The target is an anti-sigma factor antagonist from Acidobacteriota.

Target sequence: MLLTIHPKEVQDVVVLELSGKIVAGQEADSVRSQIRDLLATGHKKIFLNMREVTRVDSTGIGMLVESAIFTAKQGGHLKLVNVPRLVQSILLTHRLLQAFEIYPSEEEALASLAKKAAEPAA

Starting minibinder sequence: SARSRREREELLDQLERLLADFLESGDEEVLVERAEQALRLAEETDDEEDREFFAVSYHVLRAMVRAAR

A model of the two together, with the target as the first chain:
Amino acid sequence: MLLTIHPKEVQDVVVLELSGKIVAGQEADSVRSQIRDLLATGHKKIFLNMREVTRVDSTGIGMLVESAIFTAKQGGHLKLVNVPRLVQSILLTHRLLQAFEIYPSEEEALASLAKKAAEPAA
Amino acid sequence: SARSRREREELLDQLERLLADFLESGDEEVLVERAEQALRLAEETDDEEDREFFAVSYHVLRAMVRAAR
């Protein structure tokens, strides 16, 4: 398989670190299945960290769109992080940016969730 | 070609509106029609770049249908 998916938890977010190629076959299917499994088990905040993604084909793009829509319909949040410029270009060219929340880093994606700060301790 | 560029832009305009509407309402009937259009455009072209473009549109539209179900 040309793709590795490494899950990690940061706060109440599951980050899927993707490495390799998101292409038709087991690769795209495994990303889709992991996202659906996370949602089915109650994990509503999912980041896809794409820093090590080297290729996405049309099936992979379709899977990402499908997953974003499915996550939203389940009341969750799917955010793309460290999206390679080639992938960003494909999303822009096909006017798909509105389907995604995209951040240049995990830290910025986490910050986007911290809109309501905890009460001050002082 | 000029015809191909026009067809890309028209499909893109439709896709953009359908995606926005779908995220809000989930009407899949038009999605199926547009997916079939994208597939026909991909099959009709001899240009590999155009074929890949329409294939992305097709797979995205089909993905939206699958997400609705």
């Amino acid at each position: 398989m040309l793709l590795t998916i490494h899950p990690k938890e940061v706060q109440d977010v599951v980050v899927l670190e993707l490495s390799g190629k998101i292409v038709a076959g087991q690769e795209a299917d495994s990303v889709r299945s992991q996202i659906r499994d996370l949602l089915a088990t109650g994990h509503k905040k999912i980041f896809l960290n794409m820093r090590e993604v080297t290729r996405v084909d049309s099936t992979g793009i379709g899977m990402l769109v499908e997953s974003a829509i499915f996550t939203a319909k389940q009341g969750g949040h799917l955010k793309l992080v460290n999206v390679p410029r080639l992938v960003q270009s494909i999303l822009l060219t096909h006017r798909l940016l509105q389907a995604f929340e995209i951040y240049p880093s995990e830290e910025e994606a986490l910050a986007s969730l911290a809109k309501k700060a905890a009460e001050p301790a002082a | 070609s000029a015809r191909s560029r026009r067809e890309r832009e028209e499909l893109l305009d439709q896709l953009e509106r359908l995606l926005a509407d779908f995220l809000e309402s989930g009407d899949e009937e038009v999605l199926v029609e547009r997916a079939e259009q994208a597939l026909r455009l991909a099959e009709e072209t001899d240009d590999e770049e155009d074929r890949e473009f329409f294939a992305v549109s097709y797979h995205v539209l089909r993905a939206m249908v699958r997400a609705a179900r």

All structures and mutation effects described here are computed predictions, not measurements.

The predicted effect of S57->Q on binding, judged against the starting binder, is an improvement. S57, in the binder's third helix, only grazes target H94, and the glutamine makes no steady contact with the target, so the contacts do not explain the gain. This mutant becomes the parent sequence, the best design so far and the base for further mutations.

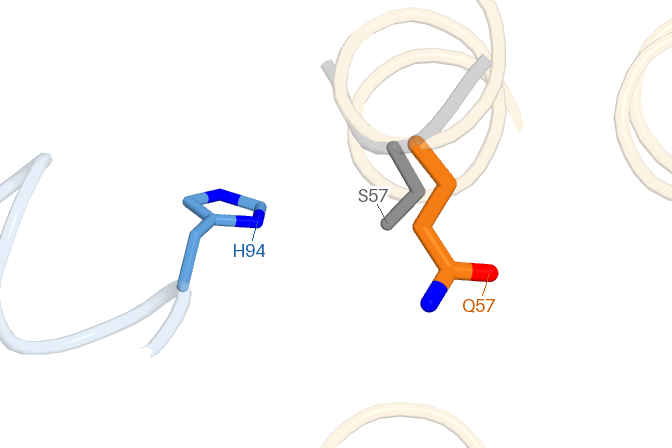
S57->Q beside target H94, with the old side chain in gray, the new one in orange and target residues in blue. Dashes in these pictures mark polar contacts in a single prediction; some don't hold up in repeat predictions, and the text doesn't count them.

The L12->F/E16->K/F22->L mutant is expected to bind far less tightly than the parent sequence, and it has no reliable bound structure. In the parent's first helix, L12 lies against target H94 and R95, E16 forms a salt bridge with R95, and F22 rests on target I69. A lysine facing that arginine would replace attraction with repulsion, though either hydrophobic swap could also contribute.

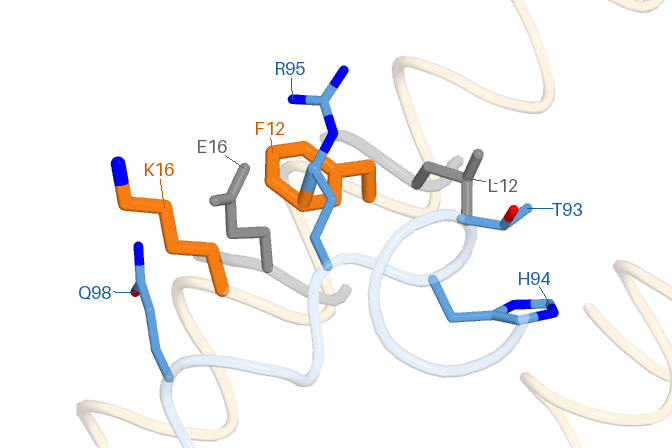
L12->F and E16->K, shown with target T93, H94, R95 and Q98.

As I read the prediction, V56->H is a large loss for binding. V56, in the third helix, sits between target S58 and H94, and with histidine there the binder cannot be placed with confidence. The imidazole ring is probably too bulky for a space that accommodates valine.

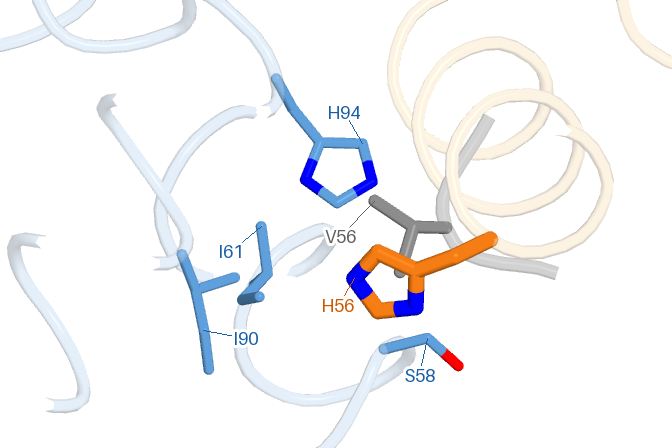
V56->H among target S58, I61, I90 and H94.

The modelled complex with the binder bearing L12->Y/A20->L is likely looser than with the parent sequence. Tyrosine keeps the leucine's contacts with target H94 and R95 and adds T93, while L20 leans on target Q98, which the alanine hardly reached. However, binder E16 loses its salt bridge to R95. The larger side chains may gain surface at the expense of the arrangement around this arginine.

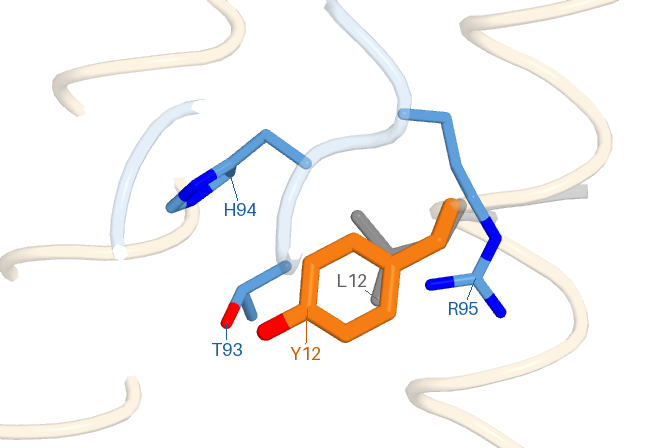
L12->Y next to target T93, H94 and R95.

The A63->F/A67->E/R69->L mutant is one to drop: predicted binding is far worse, with no dependable placement on the target. Binder A63 lies against target G62, V65 and E66, and binder A67 touches target E66 and I69 while making a backbone hydrogen bond to K73. Binder R69 has no steady contact. Both alanines face a target helix at close range, so crowding is plausible, as is repulsion between the new glutamate and E66.

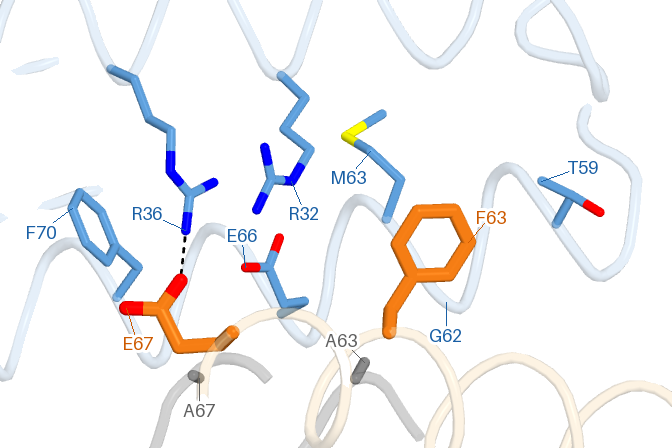
A67->E and A63->F, with target residues including G62, E66 and F70.

According to the prediction, the F53->Y/A63->Y mutant binds far worse than the parent sequence. No trustworthy complex emerges. Binder F53 normally rests on target H94, where an added hydroxyl might be hard to accommodate. Position 63 again receives an aromatic ring where only a methyl group faced target G62, which makes it a suspect, although this pair cannot separate the two effects.

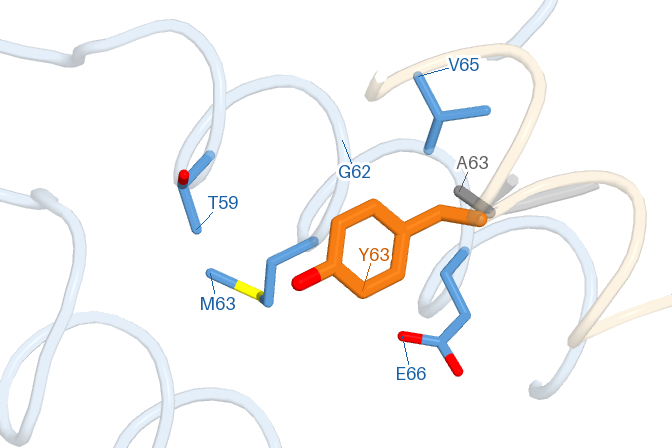
A63->Y facing target T59, G62, M63, V65 and E66.

The computed effect of L19->S/F22->Y/H59->T on binding is a reduction. Binder L19 had touched target Q98, and F22 had touched target I69, but neither replacement holds a steady contact. At binder position 59, threonine retains target S58 and gives up target T59, both of which the histidine covered. Each mutation removes some packing, so the cost may be shared.

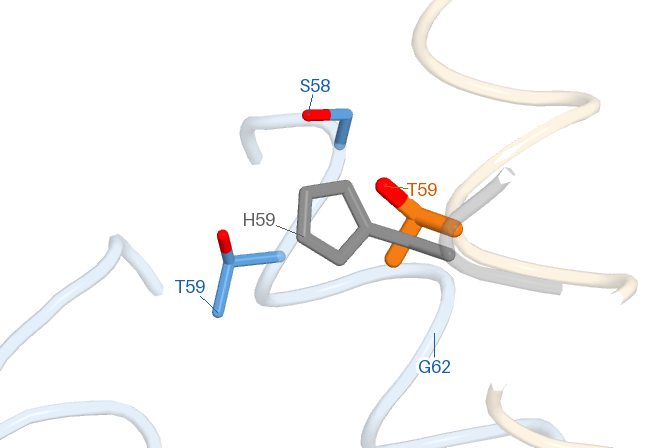
H59->T near target S58, T59 and G62.

The E16->Q/A63->Y mutant should, by prediction, bind far less tightly than the parent sequence. Q16 trades the salt bridge with target R95 for hydrogen bonds to the R95 backbone and to Q98. Y63 touches target T59, G62 and E66 but loses the alanine's contact with V65. Elsewhere, binder M64 and R66 pick up target I69 and R32, respectively, while binder A68 loses a backbone hydrogen bond to target K73. These shifts suggest that the helix has to move to fit the ring, and the lost charge pair may add to the cost.

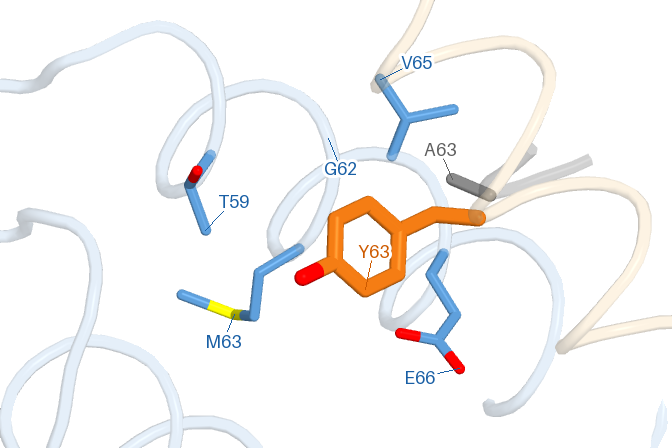
A63->Y with target T59, G62, M63, V65 and E66.

Going by the model, I count V56->A/R66->Q as a loss for binding. Alanine still meets target S58 but no longer reaches H94. Binder R66 had packed against target E66 and formed a salt bridge with it, whereas glutamine only brushes it. Removing the arginine also ends its close approach to the like charge of target R32, but any relief is apparently outweighed by the lost contacts.

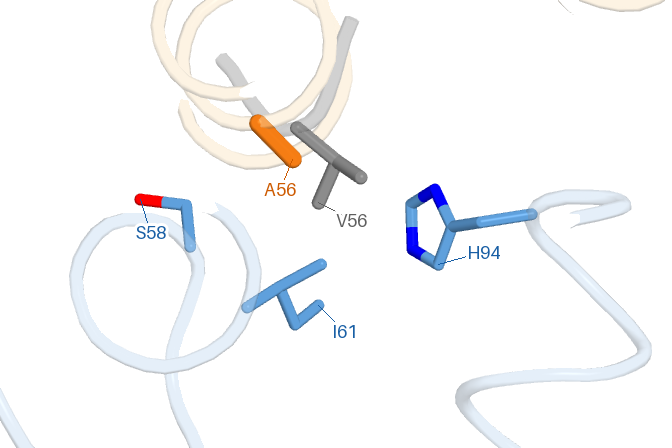
V56->A beside target S58, I61 and H94.

The predicted complex with the binder bearing L15->Q/A63->G is likely tighter than with the parent sequence. Glutamine at 15, like the leucine, only skims target H94 and L96. Glycine at 63 makes lighter contact than alanine did, just grazing target G62 and E66. Having no side chain there may let the two helices settle together, consistent with the poor showing of the aromatic mutants, but neither mutation is isolated. Both enter the parent sequence.

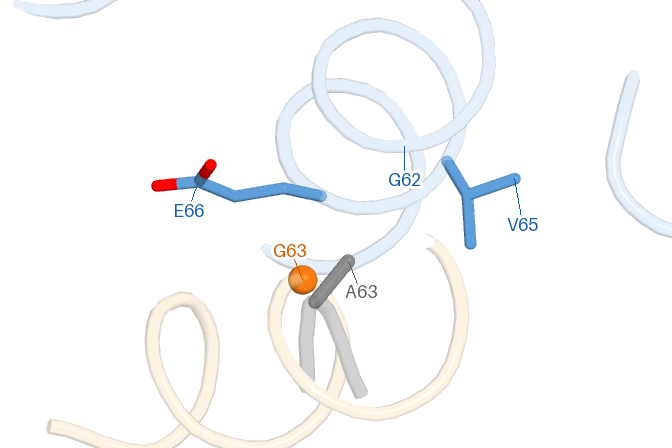
A63->G opposite target G62, V65 and E66.

The E9->Y/F53->Y/A67->E mutant can be set aside, since it is predicted to bind far worse. Its position on the target is unresolved. Binder E9 had only a glancing contact with target R95, F53 sat on H94, and A67 was nestled against E66, I69 and F70. Both F53->Y and A67->E appeared in earlier mutants that lost a reliable complex. A carboxylate between an acid and two hydrophobic residues seems a particularly poor match.

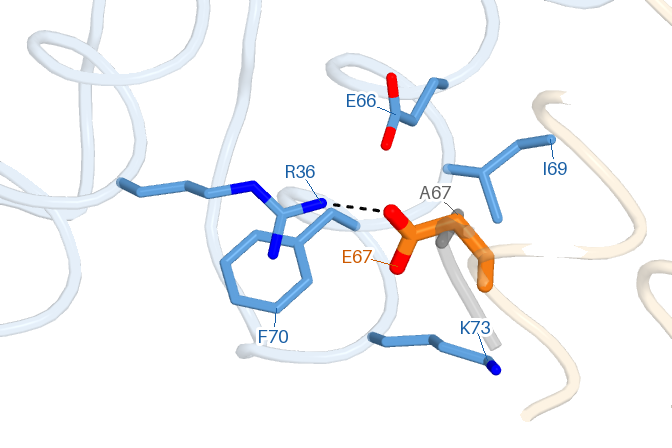
A67->E with target R36, E66, I69, F70 and K73.

The prediction has the R8->K/Q37->K/V56->T mutant binding better than the parent sequence. Binder positions 8 and 37 make no steady target contact before or after. T56 keeps target S58 and H94 and also touches I61, while binder F53 gains target T93 and binder Q57 now hydrogen-bonds to H94. Threonine has valine's branched shape plus a hydroxyl, which may suit this partly polar site. It is the likeliest contributor, though not tested alone, and all three mutations carry forward.

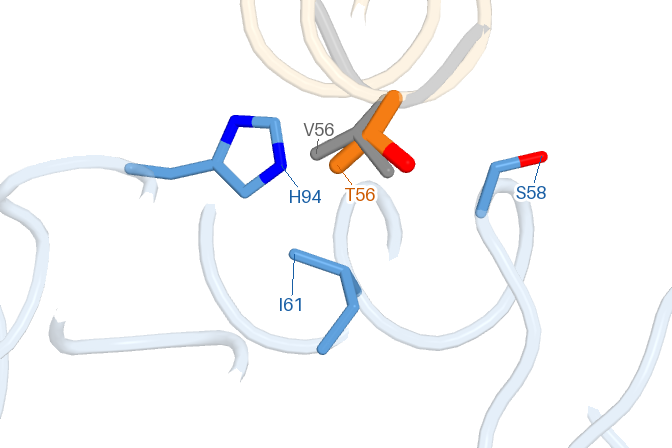
V56->T among target S58, I61 and H94.

Judged against the parent sequence, the predicted effect of V60->A/A67->T is a large reduction in binding. Shortening binder V60 keeps target L96 but loses V65. T67 still touches target E66, I69 and F70, without the backbone hydrogen bond to K73. Binder L19 gains target Q98, but the T56 contact with S58 and the Q57 bond to H94 disappear. Less bulk at 60 and more at 67 may together unseat the third helix.

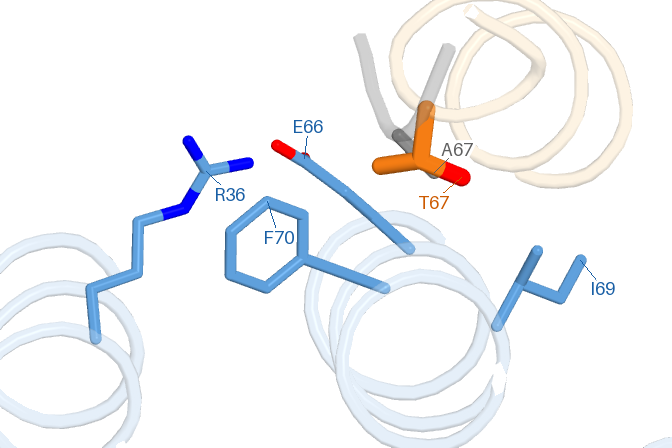
A67->T against target R36, E66, I69 and F70.

The A67->Q mutant is expected to bind much less tightly than the parent sequence. Locally it looks sound: glutamine retains the alanine's contacts and adds a hydrogen bond to target E66. Farther away, binder L19 gains target Q98, but binder F53 comes off target T93 and binder M64 comes off target I69. This single mutation shows that position 67 is sensitive on its own, probably because a larger side chain displaces the helix.

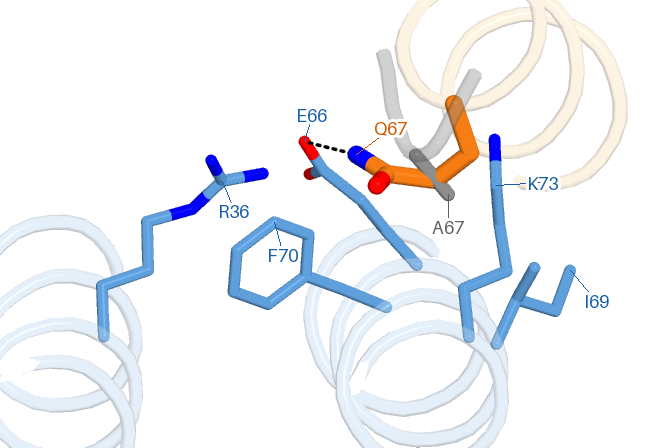
A67->Q with target R36, E66, I69, F70 and K73.

On the computed evidence, I see Q15->F as a non-event for binding. In the current parent sequence, Q15 hydrogen-bonds to the backbone of target H94. Phenylalanine gives up that bond and rests on target L96 instead, so a polar contact and a hydrophobic one seem to be worth about the same here. The glutamine stays.

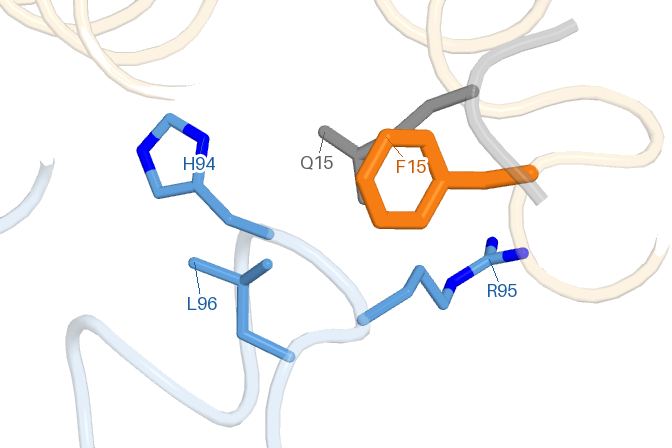
Q15->F near target H94, R95 and L96.

With H59->K/R66->D/A67->H, the modelled complex is likely far looser than with the parent sequence. K59 keeps target S58 and T59 and hydrogen-bonds to the latter. D66 loses the arginine's salt bridge to target E66 and its backbone hydrogen bond to target R36, leaving one acid near another. H67 bonds to target K73 but leaves E66, I69 and F70. Binder L19 again gains Q98, while T56 loses S58 and Q57 loses its bond to H94. The charge reversal and the bulk at 67 are the probable causes.

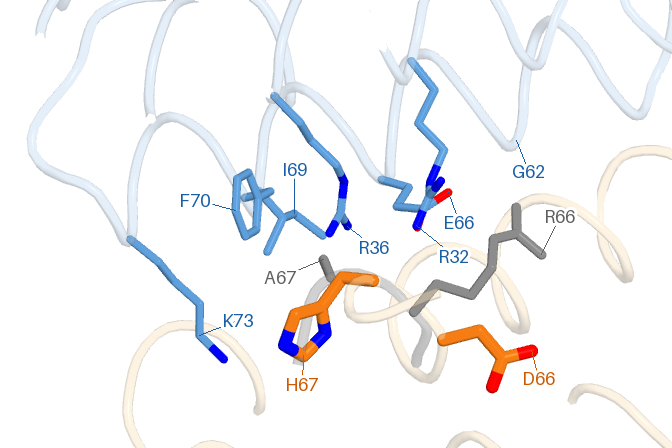
A67->H and R66->D, with target residues including R36, E66, I69 and K73.

The S4->I mutant is a keeper, predicted to bind the target better. Position 4 lies near the start of the first helix, and neither serine nor isoleucine makes steady contact with the target. The interface offers no explanation, so any effect is presumably indirect. I4 joins the parent sequence.

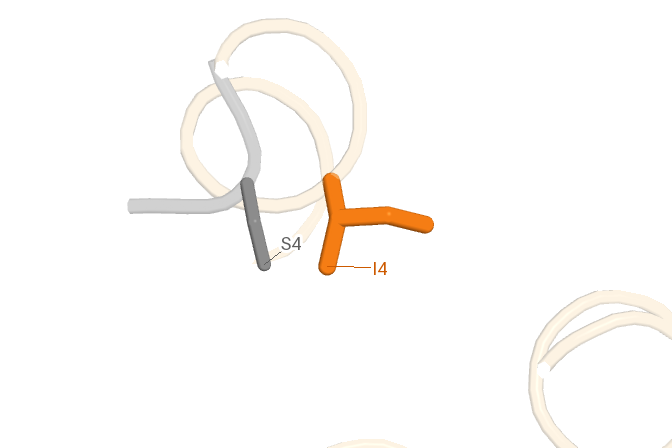
S4->I, with no target residue close enough to draw.

According to the prediction, the L12->Y/Q15->E mutant binds far worse than the parent sequence. Y12 touches target T93 and R95 but leaves H94, and E15 loses the hydrogen bond to the H94 backbone. Glutamate lacks the amide that can donate such a bond and, unlike phenylalanine, offers little to target L96. Binder D13 also loses its salt bridge to R95 and binder L19 loses target I69, although A68 gains a backbone hydrogen bond to K73. Both mutants carrying Y12 lose a salt bridge to R95, suggesting that the ring disturbs this region.

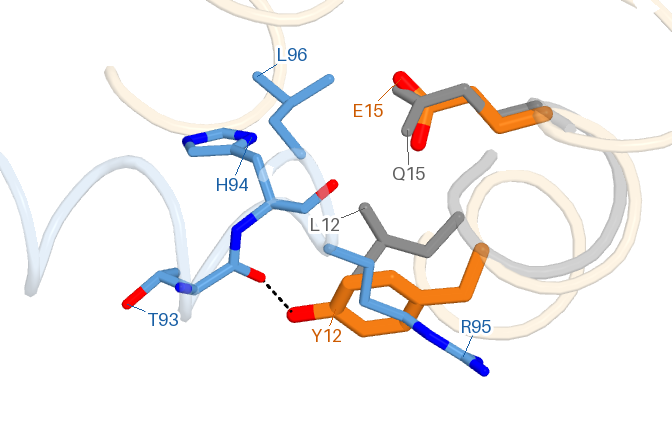
L12->Y and Q15->E beside target T93, H94, R95 and L96.

The computed effect of R3->E on binding is neutral. Neither residue at this position in the first helix has a steady target contact, which fits a charge reversal making little difference. The parent sequence keeps R3.

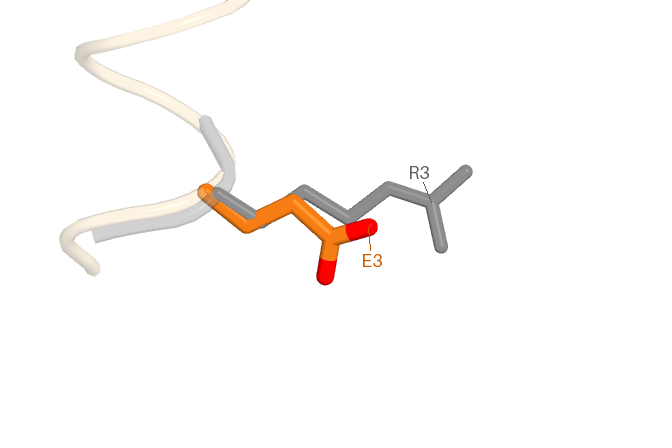
R3->E, with no target residue near enough to be shown.

The best design overall carries S4->I/R8->K/L15->Q/Q37->K/V56->T/S57->Q/A63->G. It is predicted to bind far better than the starting binder, with a confidently modelled interface.

Final sequence: SARIRREKEELLDQQERLLADFLESGDEEVLVERAEKALRLAEETDDEEDREFFATQYHVLRGMVRAAR

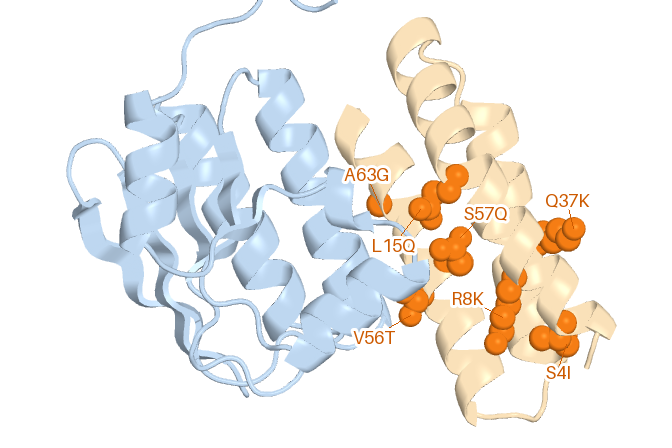
The final complex, with the target in pale blue, the binder in pale orange and the side chains that differ from the start as orange spheres.

The predictions favor a binder that surrounds target H94 and pairs an acid with R95. From the first helix, L12 covers both residues, D13 supplies the salt bridge and Q15 bonds to the H94 backbone, though phenylalanine serves about as well at 15. From the third helix, F53 covers target T93 and H94, Q57 hydrogen-bonds to H94, and a small branched residue at 56, threonine in the best design, fits against target S58, I61 and H94.

Along the target helix running from S58 to K73, the predictions favor a close fit. Binder H59 meets target S58 and T59, hydrophobic V60 covers V65 and L96, and L19 and M64 cover I69. A positive side chain at binder 66 pairs with target E66. Position 63 does best in designs with glycine, and position 67 with alanine.

The predictions argue against aromatic rings at 63, histidine at 56 and any enlargement of 67. With less certainty, since these changes came in combinations, they also disfavor aromatics at 12, tyrosine at 53, trimming 56 or 60 to alanine, and charges that repel target R95 or E66. An added hydrogen bond or contact is a poor bargain when it disturbs the fit elsewhere.